The binder covers a mixed surface on acireductone dioxygenase from Clonostachys, where helical turns, strands and loops present hydrophobic side chains among polar and charged ones.

Target sequence: MKAYLYDNLPGDQRLAHDSGRSVDVETLKKLGVLYFHLDTIEKVNDLATERGYKNRDEIKVSPETMGEAYETKVKSFFSEHLHEDEEIRYIRGGQGYFDVRSHDDEWVRVQLEKDDLLILPAGIYHRFTTDESNYVHALRLFKDEPKWTPLNRSGELDANPHRKDYVNSYLS

Starting design, a helical minibinder of 77 residues: QKKKRKFSEEEYEELLNEAAHMFMNIIPYVPDANELFNAFLKELEEAETLEEAKAVFEKYESKLKEEYREYFKRRKQ

At the start, the binder's first helix lies against target Ile59, Ser76, Phe77 and Trp148. The following loop meets target Asp57, the second helix sits by target Met66 and Lys73, and the third also reaches Trp148. All structures and outcomes here are computed predictions, and none has been checked by experiment.

Step 1. Engineered into the starting design, Met22Leu is predicted to tighten binding. On the first helix, both side chains rest against target Trp148. Binder Met24 gains contact with target Val61, while binder Asn25 stops packing against the tryptophan. Leucine is less flexible than methionine and may cover the ring at a lower cost in mobility. This variant becomes the running best.

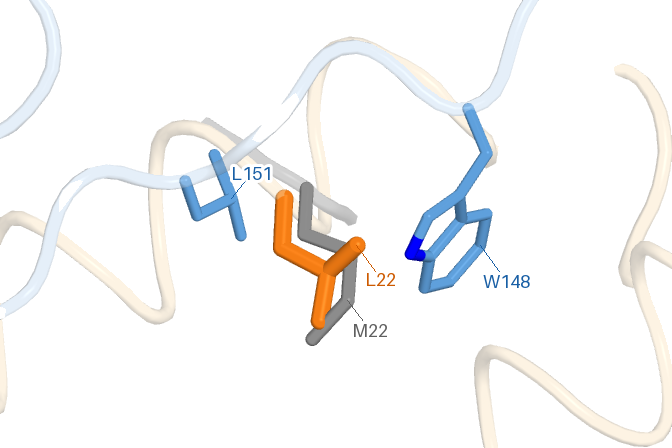
Met22Leu beside target Trp148 and Leu151, with the old side chain gray, the new one orange and target residues blue. The close-ups each come from a single predicted structure, whose polar contacts are dashed; a bond that most other predictions lack is treated as absent in the text.

Step 2. Here Leu41Gln/Glu58Trp lowers predicted binding. On the second helix, Leu41 only grazes target Ala69 and Thr72, whereas glutamine hydrogen bonds to Thr72. Meanwhile binder Ala20 loses target Phe77. Binder position 58, on the third helix, makes no lasting contact in either form. The new bond may not repay the lost packing, though neither substitution is tested alone. Both are dropped.

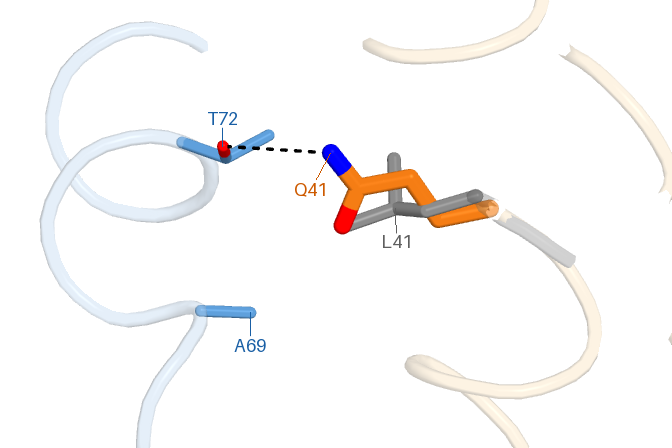
Leu41Gln with target Ala69 and Thr72.

Step 3. The modelled consequence of Ala20Lys is greatly weakened binding. The first-helix alanine sits against target Phe77, and the lysine variant cannot be placed reliably on the target. A long, charged side chain probably does not fit the space a methyl group occupies. Alanine stays.

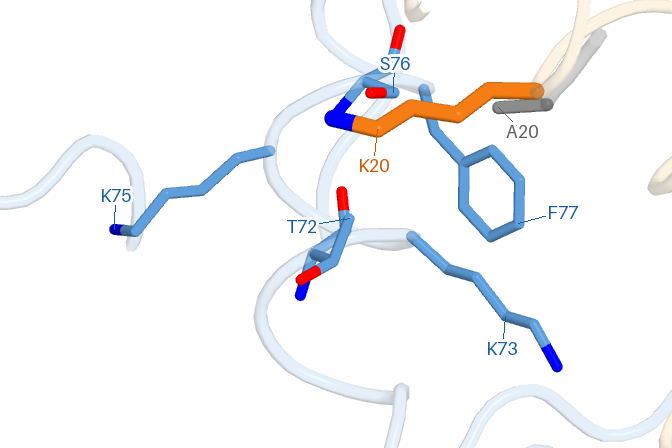
Ala20Lys laid onto the earlier design's pose, near target Lys73, Ser76 and Phe77.

Step 4. For Leu16Tyr/Lys65Asp, the computed effect on complex formation is a loss. The first-helix tyrosine keeps leucine's contact with target Thr72 and adds a hydrogen bond, but the third-helix aspartate gives up lysine's contact with target Trp148. The binder shifts, gaining some contacts while its Ala20 leaves target Phe77 and its His21 leaves target His81. Either the bulkier ring or the shorter, acidic side chain could be responsible, and neither is kept.

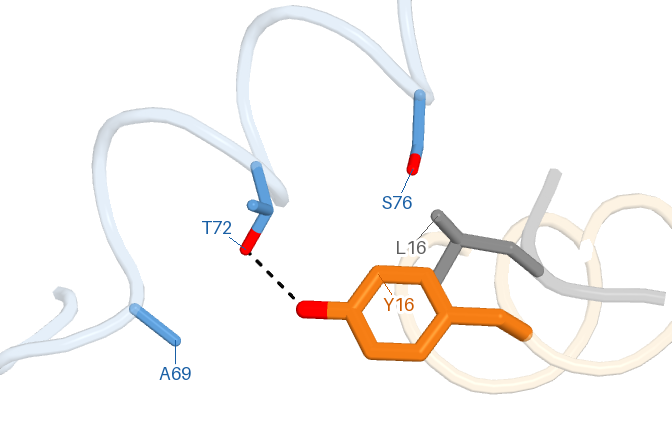
Leu16Tyr with target Ala69, Thr72 and Ser76.

Step 5. Given Ala20Gly/Ser62Asn, the variant is expected to surpass the running best. Glycine only brushes target Ser76 and Phe77, and position 62 on the third helix has no stable contact before or after. Binder Leu16 now reaches target Ser76 and binder Asn38 bonds to target Lys73, although binder Asn17 loses Ser76 and binder Met24 loses target Phe128. Removing the methyl may let the helix settle differently, but the credit belongs to the pair. Both carry forward.

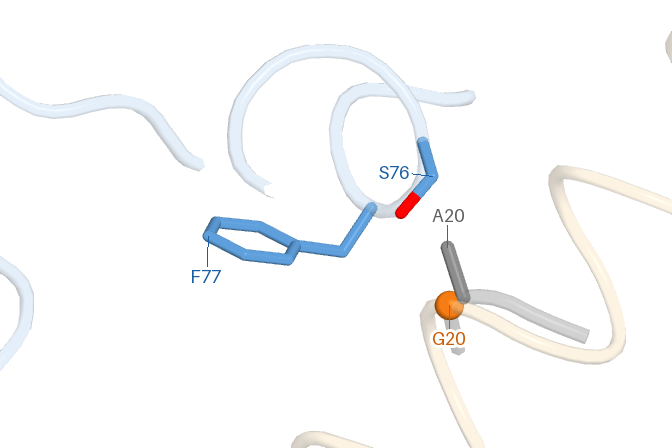
Ala20Gly facing target Ser76 and Phe77.

Step 6. Introduced into the running best, Asn38Trp/Leu41Phe loosens modelled binding sharply. On the second helix, Asn38 hydrogen bonds to target Glu68 and Lys73, while tryptophan instead leans on target Ala69. Phenylalanine retains leucine's contact with target Thr72. Trading polar bonds for bulk beside charged residues is a plausible cause, and the pair is discarded.

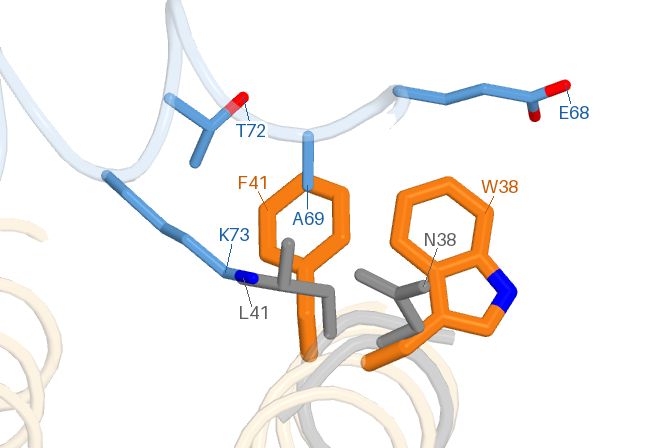
Asn38Trp/Leu41Phe with target Glu68, Ala69, Thr72 and Lys73.

Step 7. Here Gly20Gln/Asn25Glu/Leu41Thr lowers predicted binding by a wide margin, leaving no dependable model of the complex. Beforehand, binder Asn25 on the first helix bonds to the backbone of target Trp148, and binder Leu41 touches target Thr72. Crowding by glutamine would agree with Ala20Lys, but the other substitutions may also contribute. None is retained.

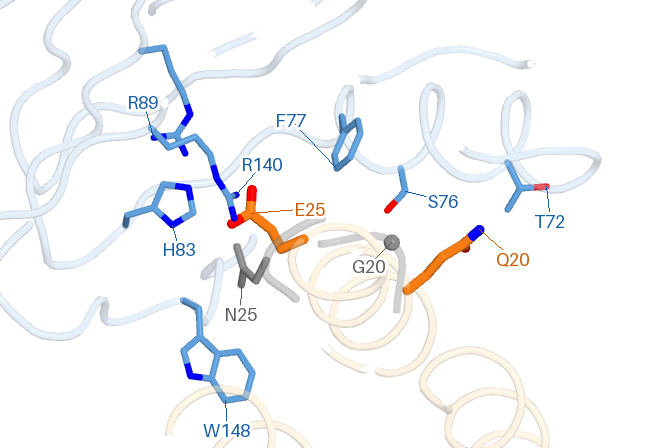
Gly20Gln/Asn25Glu among target Ser76, Phe77, Arg140 and Trp148.

Step 8. The predicted consequence of Leu16Ile/Phe23Tyr/Met24Leu is strengthened binding. All three lie on the first helix. Tyrosine keeps phenylalanine's contacts with target Met66 and Lys73, adds target Phe77, and hydrogen bonds to Lys73. Leu24 retains target Ile59 and Phe77 and its backbone bond to target Arg140, but loses target Val61. Ile16 largely withdraws from target Thr72 and Ser76. A ring with a polar tip seems suited to this partly greasy, partly charged patch, although its contribution is not isolated. All three enter the running best.

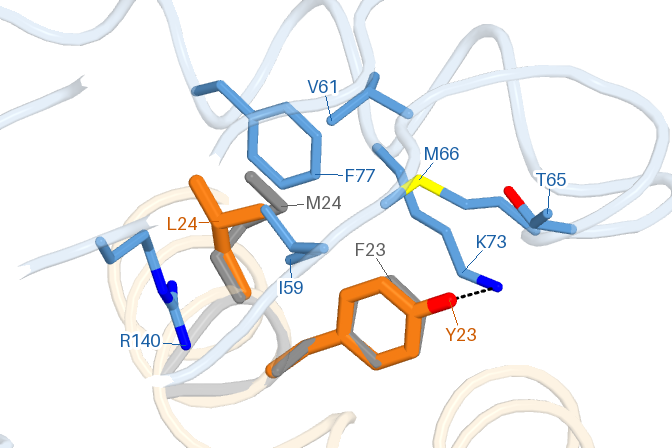
Phe23Tyr/Met24Leu with target Ile59, Val61, Met66, Lys73, Phe77 and Arg140.

Step 9. For Ile16Lys/Tyr68Asn, the computed effect on binding is a large loss. Binder Ile16 has little contact to give up, but binder Tyr68 on the third helix lies against target Trp148. The variant has no trustworthy placement, so loss of that aromatic contact is only a possible explanation, alongside the added charge. The running best stands.

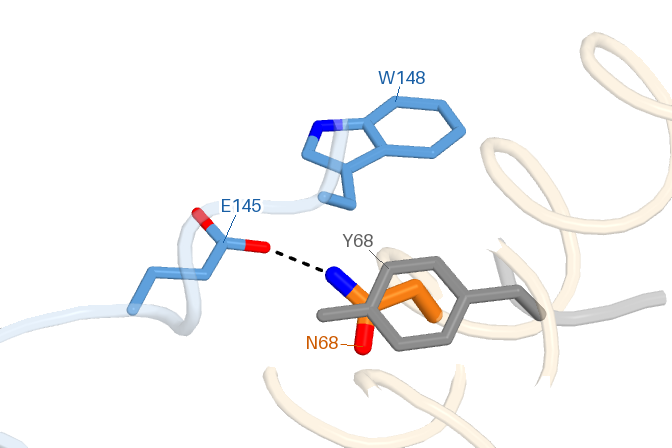
Tyr68Asn near target Glu145 and Trp148.

Step 10. Given Tyr29Phe/Phe37Ile/Leu41Asn, the variant is expected to fall far short of the running best. Phenylalanine lacks the hydroxyl of the binder's loop residue Tyr29, which hydrogen bonds to target Asp57. The second-helix substitutions replace side chains resting on target Lys73 and Thr72. How the variant docks is uncertain, and disturbing several supports together may be the reason. It is set aside.

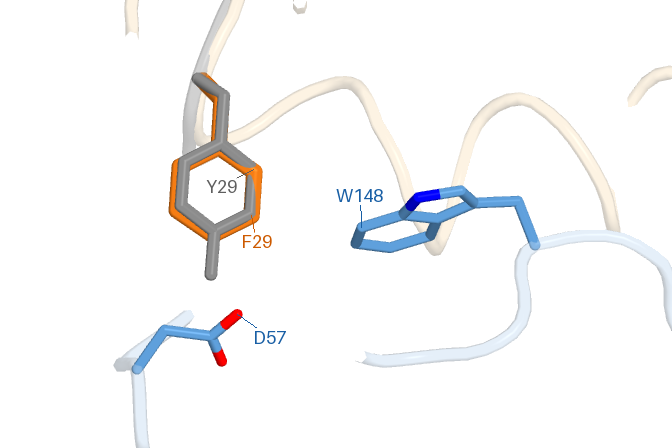
Tyr29Phe laid onto the earlier design's pose, with target Asp57 and Trp148.

Step 11. Built into the running best, Asn25Arg is predicted to loosen binding. Arginine forms a salt bridge with target Asp85 but also approaches the like charge of target Arg89. Its hydrogen bond to the target backbone goes to Lys147 instead of Trp148. Binder Tyr23 loses its bond to target Lys73, and binder Leu24 loses target Ile59. Repulsion and disturbed neighbours apparently outweigh the salt bridge, so asparagine stays.

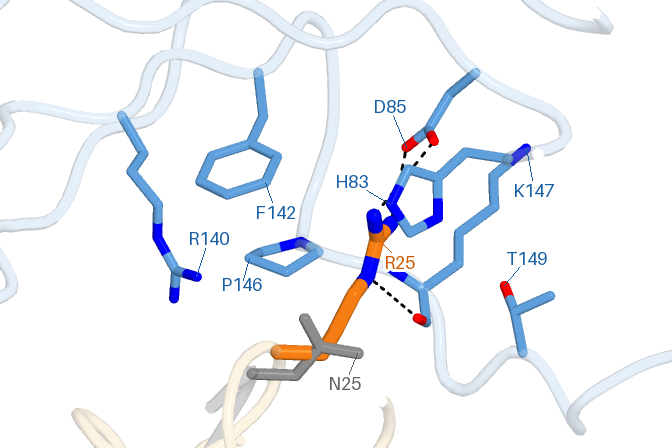
Asn25Arg among target His83, Asp85, Arg140 and Lys147.

Step 12. Here Glu14Asn/Tyr23Leu keeps modelled binding about steady. The first-helix glutamate's faint contact with target Asn152 disappears. Leucine still meets target Lys73 and Phe77, without tyrosine's hydrogen bond or its contact with target Met66. Binder Ile27 picks up Met66, which may help compensate. The tyrosine's bond therefore looks dispensable, but the running best is unchanged.

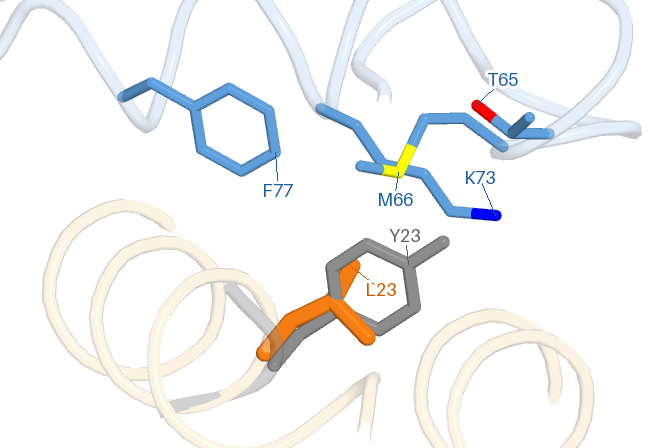
Tyr23Leu with target Thr65, Met66, Lys73 and Phe77.

Step 13. The computed consequence of Pro28Arg/Tyr29Asn is weakened binding. In the binder's loop, arginine extends proline's contact with target Asp57 along the strand to Glu58 and Ile59. Asparagine, however, scarcely reaches Asp57 and loses tyrosine's hydrogen bond. That loss, or a loop made floppier without proline, could explain the result. The pair is dropped.

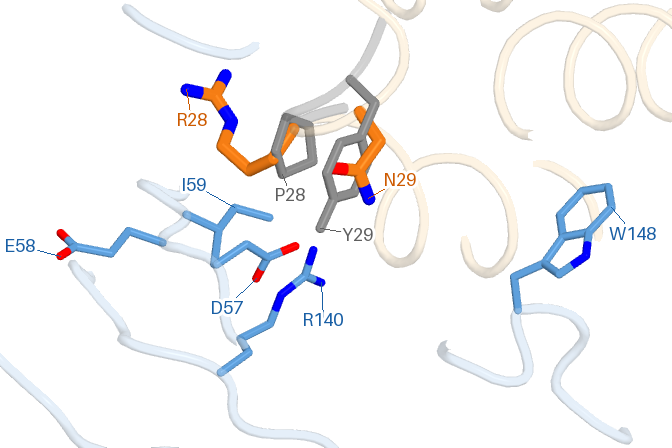
Pro28Arg/Tyr29Asn beside target Asp57, Glu58 and Ile59.

Step 14. For His21Leu, the prediction is essentially no difference in binding. On the first helix, leucine keeps histidine's contacts with target Phe77 and His81, but loses target Pro150 and the bonds to the target backbone at Ser76 and Ser79. Binder Asn25 also loses its bond to target Trp148. Easier burial of a nonpolar side chain may offset these losses. Histidine remains.

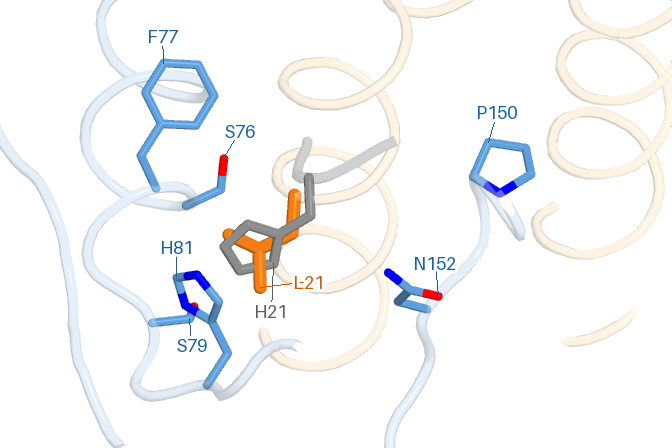
His21Leu with target Ser76, Phe77, Ser79, His81 and Pro150.

Step 15. Given Glu14Asp, the variant is expected to roughly equal the running best. The shorter side chain keeps its charge and gives up only a marginal contact with target Asn152, as suits a peripheral position. Glutamate is kept.

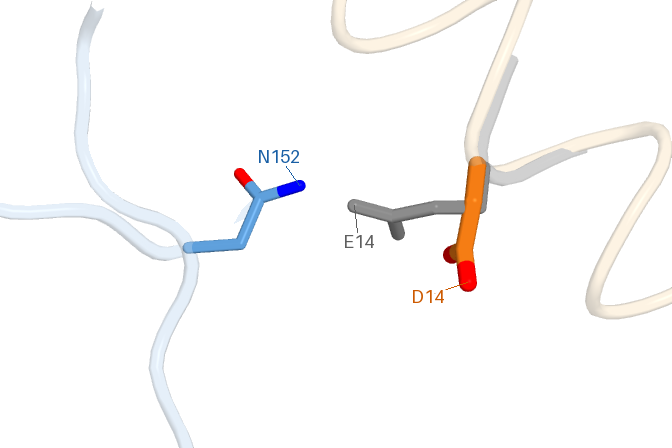
Glu14Asp near target Asn152.

Step 16. Engineered into the running best, Phe37His loosens predicted binding. Histidine still lies against target Lys73 and adds a hydrogen bond to it. That lysine also gains a bond from binder Asn38 but loses those from binder Tyr23 and Asn34. The polar ring seems merely to reshuffle bonds while offering less hydrophobic cover, and it is not adopted.

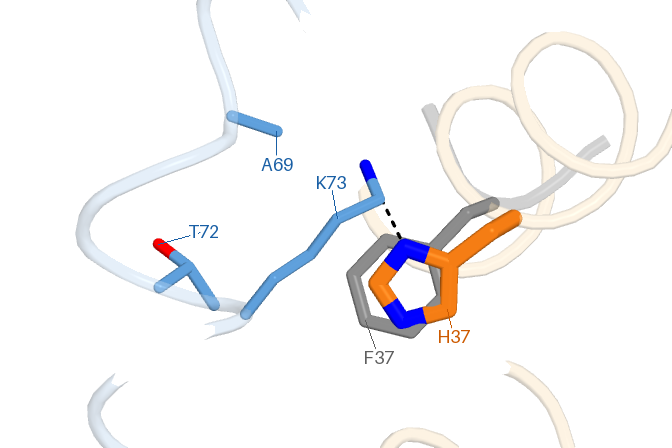
Phe37His with target Ala69, Thr72 and Lys73.

The overall best is the design from step 8, carrying Leu16Ile/Ala20Gly/Met22Leu/Phe23Tyr/Met24Leu/Ser62Asn. It is predicted to bind far better than the start, with a confidently modelled interface.

Final sequence: QKKKRKFSEEEYEELINEAGHLYLNIIPYVPDANELFNAFLKELEEAETLEEAKAVFEKYENKLKEEYREYFKRRKQ

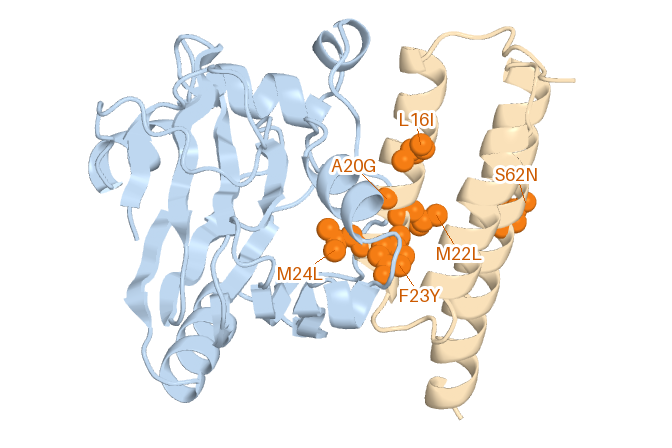
The final complex, with the target pale blue, the binder pale orange and side chains that differ from the start as orange spheres.

For this target, the predictions favor a closely fitting first helix, with a very small residue at binder position 20 facing target Phe77. Binder Leu22, Ile26 and Tyr68 cover target Trp148, while binder Leu24 and Ile27 cover target Ile59. Binder positions 21 and 23 appear to need packing more than hydrogen bonds, since each accepts leucine, the latter tested alongside Glu14Asn. Around this core, the models favor binder Asn25 against the target backbone, binder Pro28 and Tyr29 at target Asp57, binder Asn34 and Phe37 at target Lys73, and binder Leu41 at target Thr72. Binder position 14 tolerates modest change.

The predictions argue against long side chains at binder position 20, arginine at 25 and histidine at 37. With less certainty, because the substitutions come in groups, they also disfavor bulk at 38 and replacing binder Tyr29, Leu41 or Tyr68. An added hydrogen bond or salt bridge is no assurance of better predicted binding when existing contacts are lost along with it.